Designing a minibinder against bacterial chorismate mutase

The target is a bacterial chorismate mutase: MTNSDPKTMLSHYRQSIDNLDAALINILAERFRCTERVGFLKARYGLAPRDEERERLQLERVRGIAANAGLDEDFAQDFLSLLLREVVKNHAAIAHDYNGDKAAAS

The starting binder has 80 residues: SLLERLKEKGENEIETGKSYHMPVFAAAEEVYDEIKASGGEGSEEMEEEFMSILDALLDAIDNKDREAYLAAVEELEALQ

Modelled complex:
């Protein structure tokens, strides 16, 4: 069996993709840890979970990053939009838990 | 005590590897609010120090560094 057969060649690419998926998930986990701290800040100071102007600027910025990296800009924007929706949901949950923890004086 | 609860929360999150740190946030805030209540209103400088300490607590949990966690708890206690 040689390294040039199609199954072996596909296996090498799939290993690379698996490694990249692992790296991607770890980056996302770190990003969510950071936004969790922002969520606590917002809850403590009574700030709204959603900031539409900030979101617009983030999407514009990521399109520029994608263009420089050779990634489709619309895809990058859609991907970040998904993340931002999850972050807003998480910030709302943090705000709810924050008020609930103050009520747990038992 | 509030400080003891904060220590226990951090040890538990380090032991379990949990990815949701709201219990530590809440426990740390309880300590901080008690400090503010005994010394009056907090300042912007005091708030900045608290947020820095909170980052240190969370970094310690993420690194599973019990010594760093307890050091950050000590820093929070010293805000008085």
């Amino acid at each position: 069996m040689t390294n040039s057969d199609p199954k072996t060649m596909l296996s090498h690419y799939r290993q690379s993709i698996d490694n990249l998926d692992a790296a991607l998930i770890n980056i996302l986990a770190e990003r969510f840890r950071c936004t969790e701290r922002v969520g606590f800040l917002k809850a403590r100071y009574g700030l709204a979970p959603r900031d539409e102007e900030r979101e617009r600027l983030q999407l514009e910025r990521v399109r520029g990053i994608a263009a420089n990296a050779g990634l489709d800009e619309d895809f990058a924007q859609d991907f970040l939009s998904l993340l931002l929706r999850e972050v807003v949901k998480n910030h709302a949950a943090i705000a709810h838990d924050y008020n609930g923890d103050k009520a747990a004086a038992s | 005590s509030l400080l003891e609860r904060l220590k226990e929360k951090g040890e538990n999150e380090i032991e379990t590897g949990k990815s949701y740190h709201m219990p530590v946030f809440a426990a740390a805030e309880e300590v901080y609010d008690e400090i503010k209540a005994s010394g009056g209103e907090g300042s912007e400088e005091m708030e900045e120090e608290f947020m820095s300490i909170l980052d240190a607590l969370l970094d310690a949990i993420d690194n599973k560094d019990r010594e760093a966690y307890l050091a950050a708890v000590e820093e929070l206690e010293a805000l008085q």

The site on the target is helical. One stretch presents Arg33, Arg37 and Arg44 alongside Glu36, Phe40, Leu41 and Tyr45; another includes Ile94, Asp97, Tyr98, Asp101 and Lys102. The binder faces them with a loop and its second and third helices.

All structures and outcomes here are computed, and none is measured. Each variant makes its substitutions in the best design so far, and they carry forward only where stated.

Q: Are Leu54→Arg and Asp62→Met, in the binder's third helix, likely to hurt the interaction? Leu54 has no steady target contact, while Asp62 forms salt bridges with target Arg33 and Arg37.

A: Yes, predicted binding is worse. The variant has no reliable placement, so its contacts are unknown, but neutral methionine cannot replace a carboxylate's attraction to arginine.

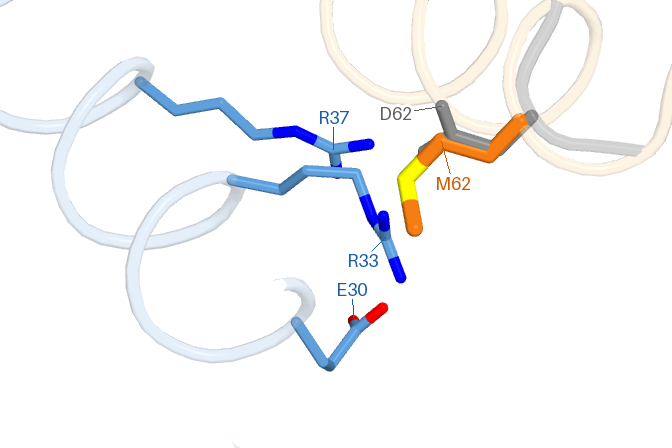
Asp62→Met overlaid on the earlier pose near target Glu30, Arg33 and Arg37, with the old side chain gray, the new one orange and target residues blue. The close-ups each come from a single predicted structure, whose polar contacts are dashed; the text follows the consensus of the predictions, so the two can differ.

Q: Should Phe50→Tyr with Leu58→Pro bind worse than the starting design? In the third helix, Phe50 rests against target Arg44 and Leu58 against target Arg37.

A: Yes, it is expected to bind worse, and its position is uncertain. Proline lacks the backbone hydrogen that helices use for bonding and may distort this one, though the tyrosine could also contribute.

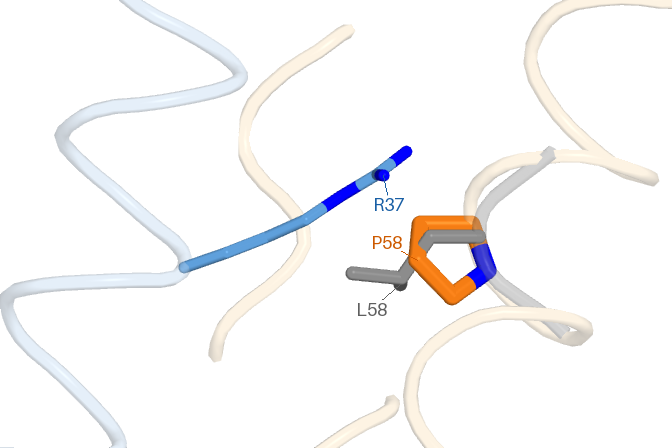
Leu58→Pro beside target Arg37.

Q: If we swap in Glu29→Phe and Asp33→Glu on the second helix, does the binder hold on differently? Glu29 pairs with target Arg44 and hydrogen-bonds to Tyr98; binder Asp33 pairs with target Lys102.

A: Not really; predicted binding is about the same, and the starting design stays. No dependable structure explains why losing Glu29 is tolerated here.

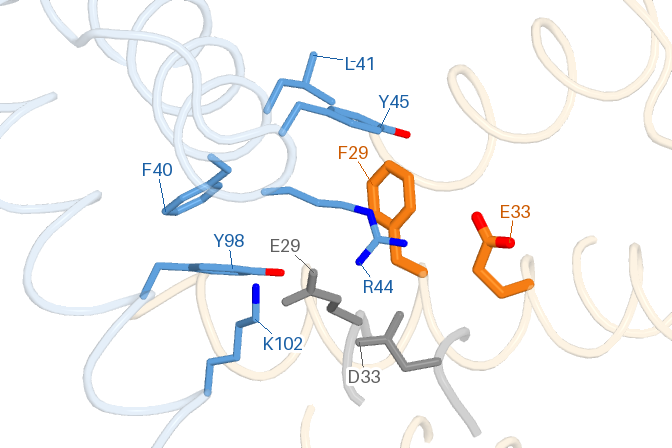
Glu29→Phe and Asp33→Glu near target Arg44, Tyr98 and Lys102.

Q: Do Met22→Tyr and Ala26→Asn, in the second helix, improve binding? Met22 lies against target Phe40, Asp97 and Tyr98, while Ala26 only grazes target Asp101.

A: Yes, predicted binding improves greatly, and both substitutions carry forward. Tyr22 keeps methionine's partners, reaches target Asp101, and hydrogen-bonds to it and to the backbone of Asp97 and Tyr98. Binder Tyr20 also gains contact with target Ile94. A ring with a polar tip seems suited to this partly aromatic, partly acidic patch. Asn26 remains peripheral, so tyrosine is the likelier cause, although neither is tested alone.

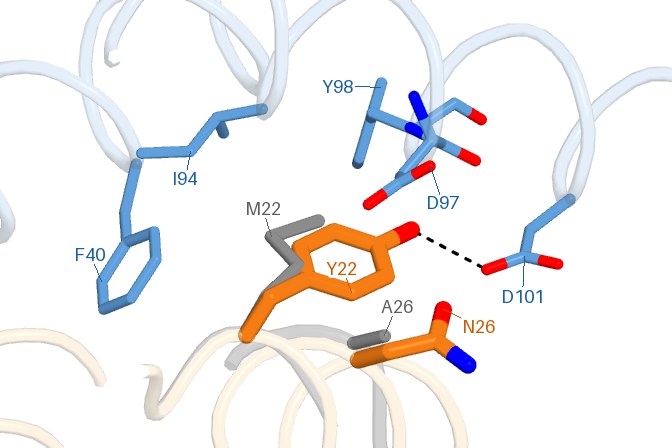
Met22→Tyr and Ala26→Asn among target Phe40, Ile94, Asp97, Tyr98 and Asp101.

Q: Is His21→Lys with Glu29→Tyr likely to weaken this new design? Loop residue His21 has a backbone hydrogen bond with target Glu36, and binder Glu29 now pairs with target Lys102 as well as Arg44.

A: Yes, the predicted loss is large, with no clear binding arrangement. Removing an acid and adding a lysine probably suits this positively charged site poorly.

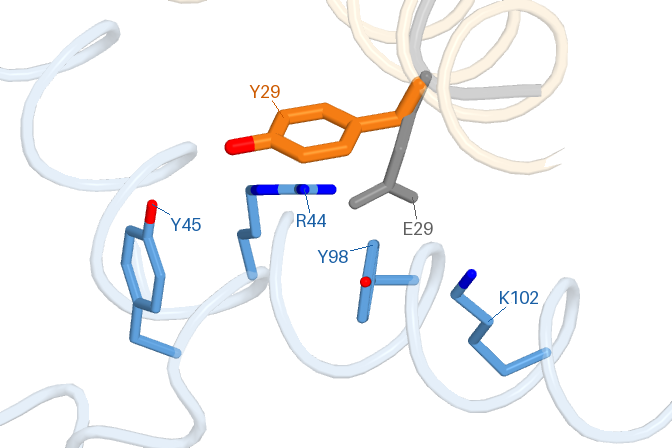
Glu29→Tyr overlaid on the earlier pose near target Arg44, Tyr98 and Lys102.

Q: Should Phe25→Leu with Glu47→Lys fall below the best design so far? Phe25, in the second helix, contacts target Phe40 and Tyr98. Glu47, in the third, pairs with target Arg44 and hydrogen-bonds to Tyr45.

A: Yes, it is predicted to bind far worse. Its contacts are unresolved, but lysine may repel target Arg44, and leucine may fill the aromatic patch less fully.

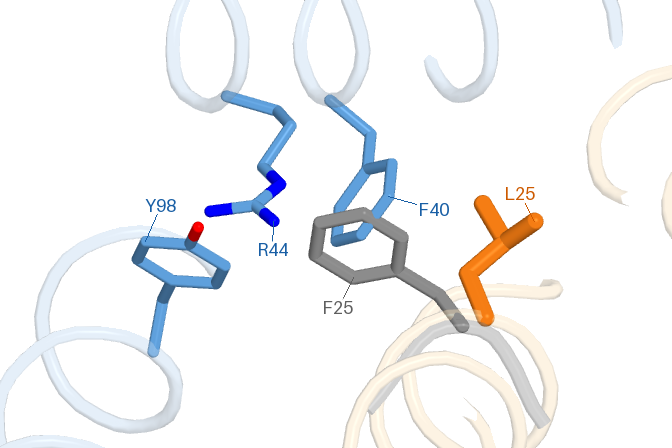
Phe25→Leu beside target Phe40, Arg44 and Tyr98.

Q: Do Tyr22→His and Phe25→Ile change the binder's hold? Both existing rings lie against target Phe40 and Tyr98.

A: Yes, the modelled hold is much weaker, and the binder cannot be placed reliably. Shrinking both side chains plausibly leaves gaps against the target's rings.

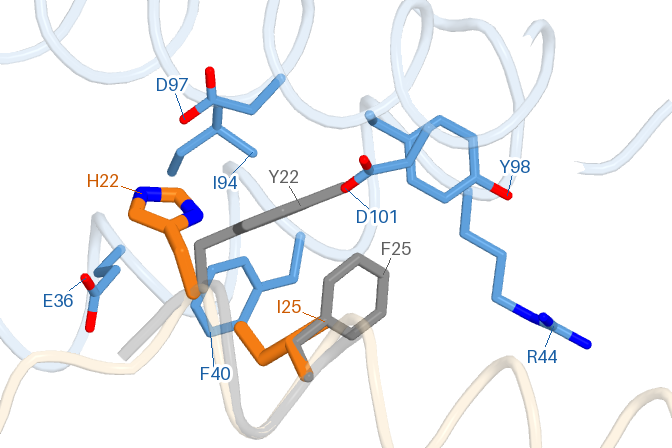
Tyr22→His and Phe25→Ile overlaid on the earlier pose near target Phe40, Asp97, Tyr98 and Asp101.

Q: Does Glu47→Asp with Phe50→Tyr improve on the best design so far? Glu47 engages target Arg44 and Tyr45, and binder Phe50 leans on the same arginine.

A: No, computed binding declines sharply, leaving the geometry in doubt. Aspartate keeps the charge but is one carbon shorter, so it may not reach. The tyrosine, also present in an earlier unfavorable variant, could share the blame.

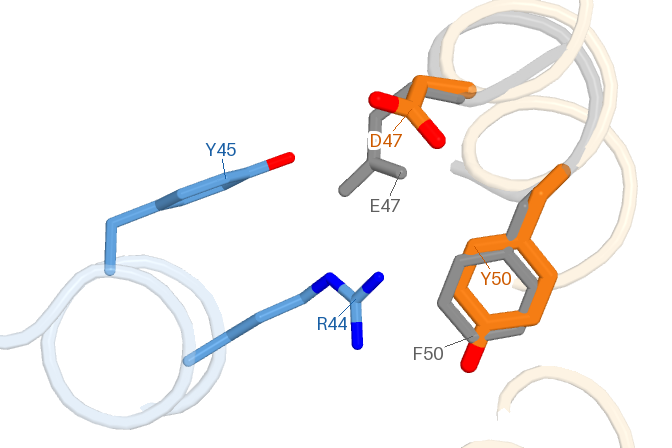
Edits Glu47→Asp and Phe50→Tyr overlaid on the earlier pose near target Arg44 and Tyr45.

Q: Would His21→Ser and Tyr22→Phe hurt the interaction? His21 has its backbone bond with target Glu36, while Tyr22 hydrogen-bonds to target Asp97, Tyr98 and Asp101.

A: Yes, they are predicted to hurt it badly, and no trustworthy complex emerges. Phenylalanine keeps the ring but lacks the hydroxyl, suggesting that its hydrogen bonds matter, although serine's effect cannot be separated.

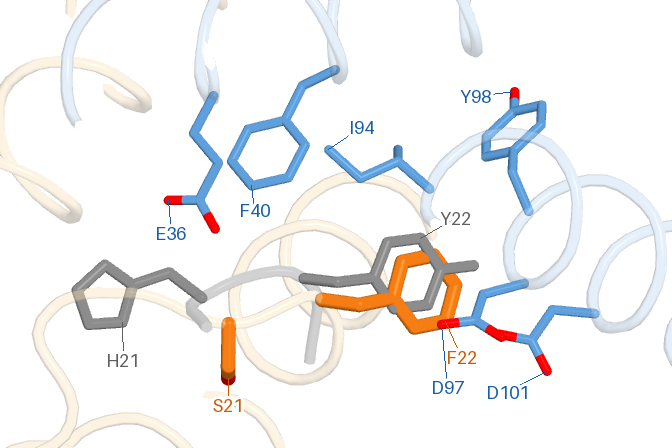
Tyr22→Phe and His21→Ser overlaid on the earlier pose near target Glu36, Asp97, Tyr98 and Asp101.

Q: Should we expect weaker binding from Tyr22→His with Phe25→Met? These again replace the rings facing target Phe40 and Tyr98.

A: Yes, predicted binding is far weaker, with no settled placement. Flexible methionine does not rescue the histidine variant, so the histidine, the loss of Phe25, or both may be responsible.

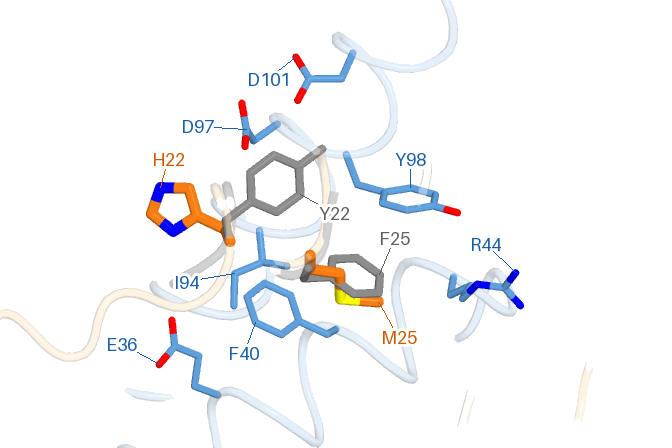
Tyr22→His and Phe25→Met near target Phe40, Asp97, Tyr98 and Asp101.

Q: With Tyr22→Glu and Glu29→Leu, does the binder grip differently? Tyr22 sits against target Asp97 and Asp101, and Glu29 bridges target Arg44 and Lys102.

A: Yes, it loses much of its predicted grip. The new contacts are uncertain, but the charges look mismatched: an acid arrives beside acids while another disappears from between bases.

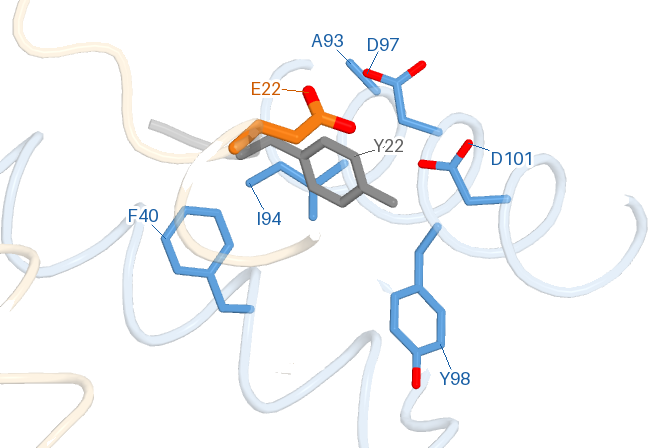
Tyr22→Glu overlaid on the earlier pose near target Phe40, Asp97, Tyr98 and Asp101.

Q: Is binding improved by Glu29→Phe with Asp59→Glu? Glu29 contacts target Arg44, Tyr98 and Lys102; Asp59, in the binder's third helix, pairs with target Arg37.

A: No, predicted binding falls steeply, without a convincing pose. Glu29→Phe is tolerated alongside Asp33→Glu in the starting design, so perhaps that longer acid compensates, or Glu29 matters more in the current design. Lengthening Asp59 could also be costly.

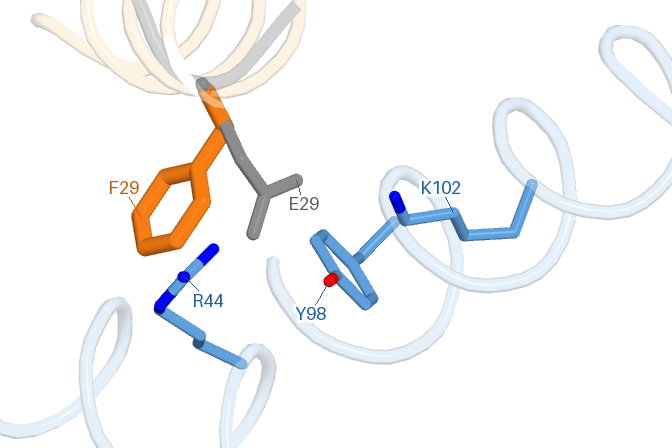
Glu29→Phe overlaid on the earlier pose near target Arg44, Tyr98 and Lys102.

Q: Are Tyr20→Lys and Glu47→Trp likely to harm binding? Loop residue Tyr20 touches target Ile94 and hydrogen-bonds to Asp97, while Glu47 holds target Arg44 and Tyr45.

A: Yes, the expected harm is large, and the interface is undefined. Bulky tryptophan cannot form glutamate's salt bridge, and lysine may pack less well than the loop's ring.

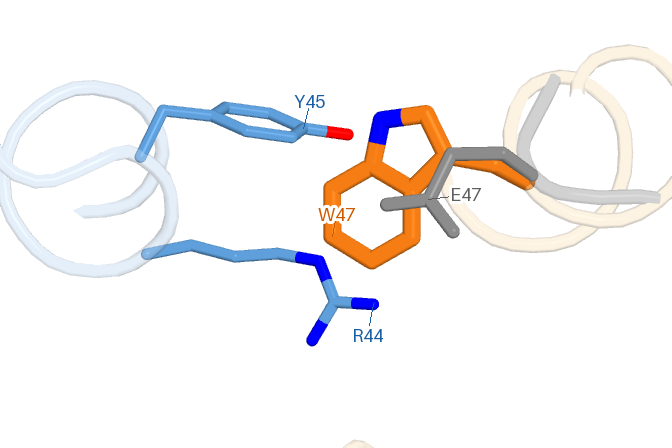
Glu47→Trp overlaid on the earlier pose near target Arg44 and Tyr45.

Q: Should Tyr20→Phe with Glu29→Phe bind worse than the best design so far? Tyr20 hydrogen-bonds to target Asp97, and Glu29 to target Tyr98, besides forming its salt bridges.

A: Yes, far worse in the prediction, which offers no firm placement. Neither phenylalanine can supply those polar interactions, a plausible cost that cannot be assigned to either alone.

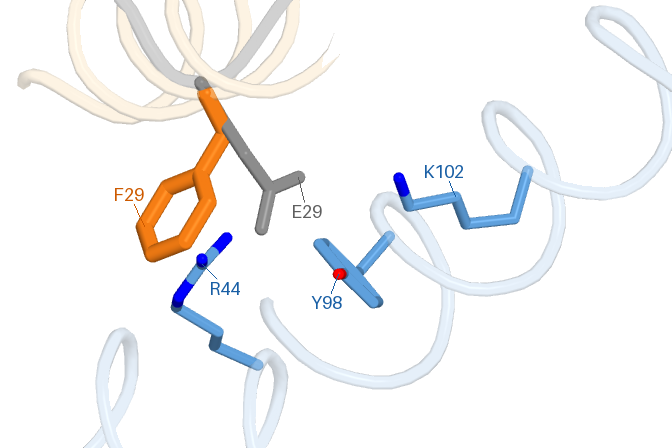
Glu29→Phe overlaid on the earlier pose beside target Arg44, Tyr98 and Lys102.

Q: If we introduce Gly40→Glu and Met51→Phe, does the hold change? Gly40, in a binder loop, has no steady target contact; Met51, in the third helix, touches target Leu41.

A: Yes, the binder is predicted to hold on better, and both substitutions carry forward. Phe51 spans target Leu41, Arg44 and Tyr45, while binder Glu40 makes no lasting contact. Binder His21 gains contact with target Phe40, and binder Phe50 loses its packing against target Arg44. The broad ring at position 51 probably covers this surface better than methionine, though the loop change may contribute.

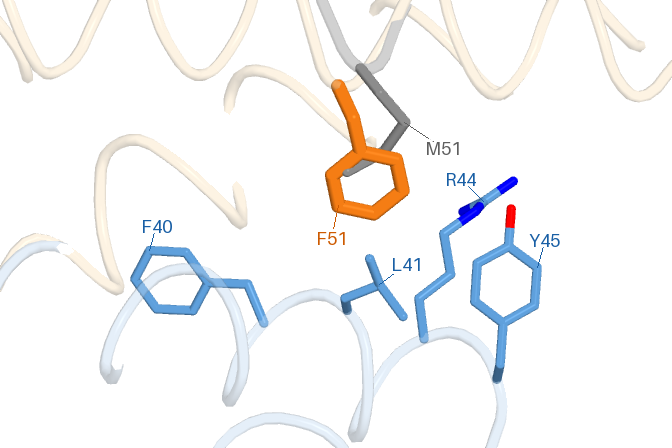
Met51→Phe among target Phe40, Leu41, Arg44 and Tyr45.

Q: Compared with that design, do Lys18→Asn and Tyr32→Phe improve binding? Loop residue Lys18 has no consistent target partner, and Tyr32, in the second helix, rests on target Arg44.

A: Yes, computed binding improves, and both are kept. Phe32 still meets target Arg44, Asn18 has no steady partner, and binder Glu47 picks up packing against target Tyr45. The hydroxyl at position 32 appears dispensable, but these contacts do not clearly explain the gain.

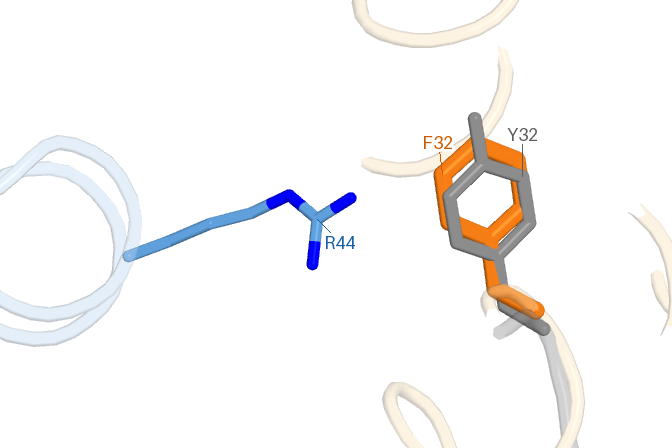
Tyr32→Phe beside target Arg44.

Q: Is Glu47→Asp with Phe51→Leu likely to hurt? Both existing residues contact target Arg44 and Tyr45, and Phe51 also covers target Leu41.

A: Yes, predicted binding suffers greatly, and the pose is unreliable. Both replacements are smaller and may withdraw from the same patch.

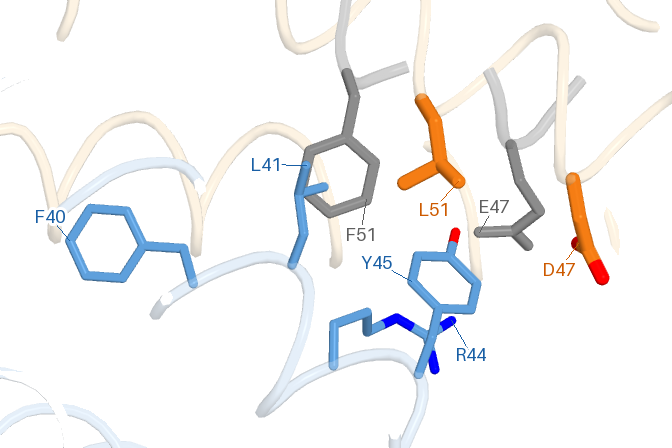
Phe51→Leu and Glu47→Asp near target Phe40, Leu41, Arg44 and Tyr45.

Q: Should Phe50→Val with Asp62→Asn bind less well than the best design so far? Phe50 now only brushes target Arg44, while Asp62 still pairs with target Arg33 and Arg37.

A: Yes, it is expected to bind far less well, with its contacts undetermined. Asparagine keeps aspartate's size but loses the charge, and valine, which is less comfortable in helices, may unsettle the binder itself.

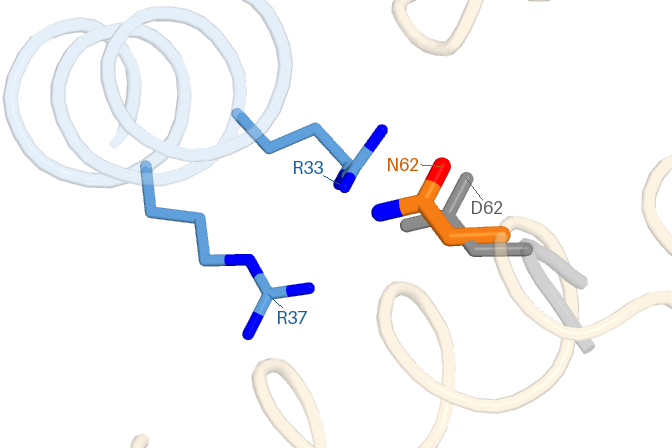
Asp62→Asn overlaid on the earlier pose near target Arg33 and Arg37.

The best design overall carries Lys18→Asn, Met22→Tyr, Ala26→Asn, Tyr32→Phe, Gly40→Glu and Met51→Phe. It has a confidently modelled interface and is predicted to bind far better than the start.

Its sequence is: SLLERLKEKGENEIETGNSYHYPVFNAAEEVFDEIKASGEEGSEEMEEEFFSILDALLDAIDNKDREAYLAAVEELEALQ

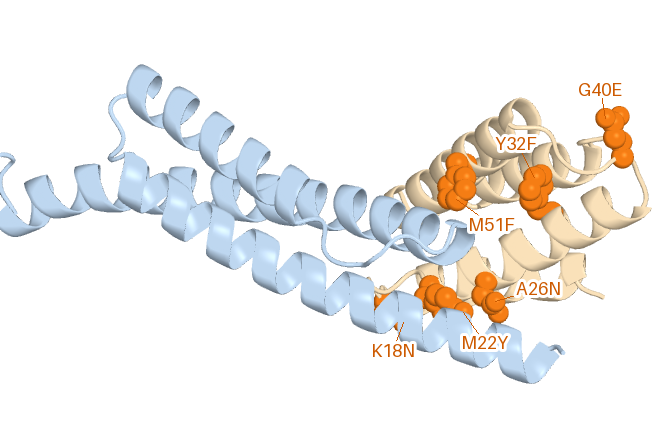
The final complex, with the target pale blue, the binder pale orange and side chains that differ from the start as orange spheres.

Against this target, the predictions favor aromatic packing flanked by acids. Binder Tyr22 and Phe25 cover target Phe40 and Tyr98, with the tyrosine also hydrogen-bonding around target Asp97 and Asp101. Binder Phe51 covers target Leu41, Arg44 and Tyr45, and binder Phe32 meets the same arginine. In the loop, binder Tyr20 and His21 add packing and hydrogen bonds.

The favored acids face the target's positive charges: binder Glu29 and Asp33 at target Arg44 and Lys102, binder Glu47 at target Arg44, and binder Asp55, Asp59 and Asp62 at target Arg37, with Asp62 also reaching target Arg33.

Because the substitutions come in pairs, lessons about single positions remain inferences. With that caution, the predictions favor keeping tyrosine at binder position 22, phenylalanine at 25 and 51, the full reach of glutamate at 47 and a negative charge at 62. They generally disfavor replacing interface acids with neutral or positive residues, shrinking the central rings, or putting proline in the third helix.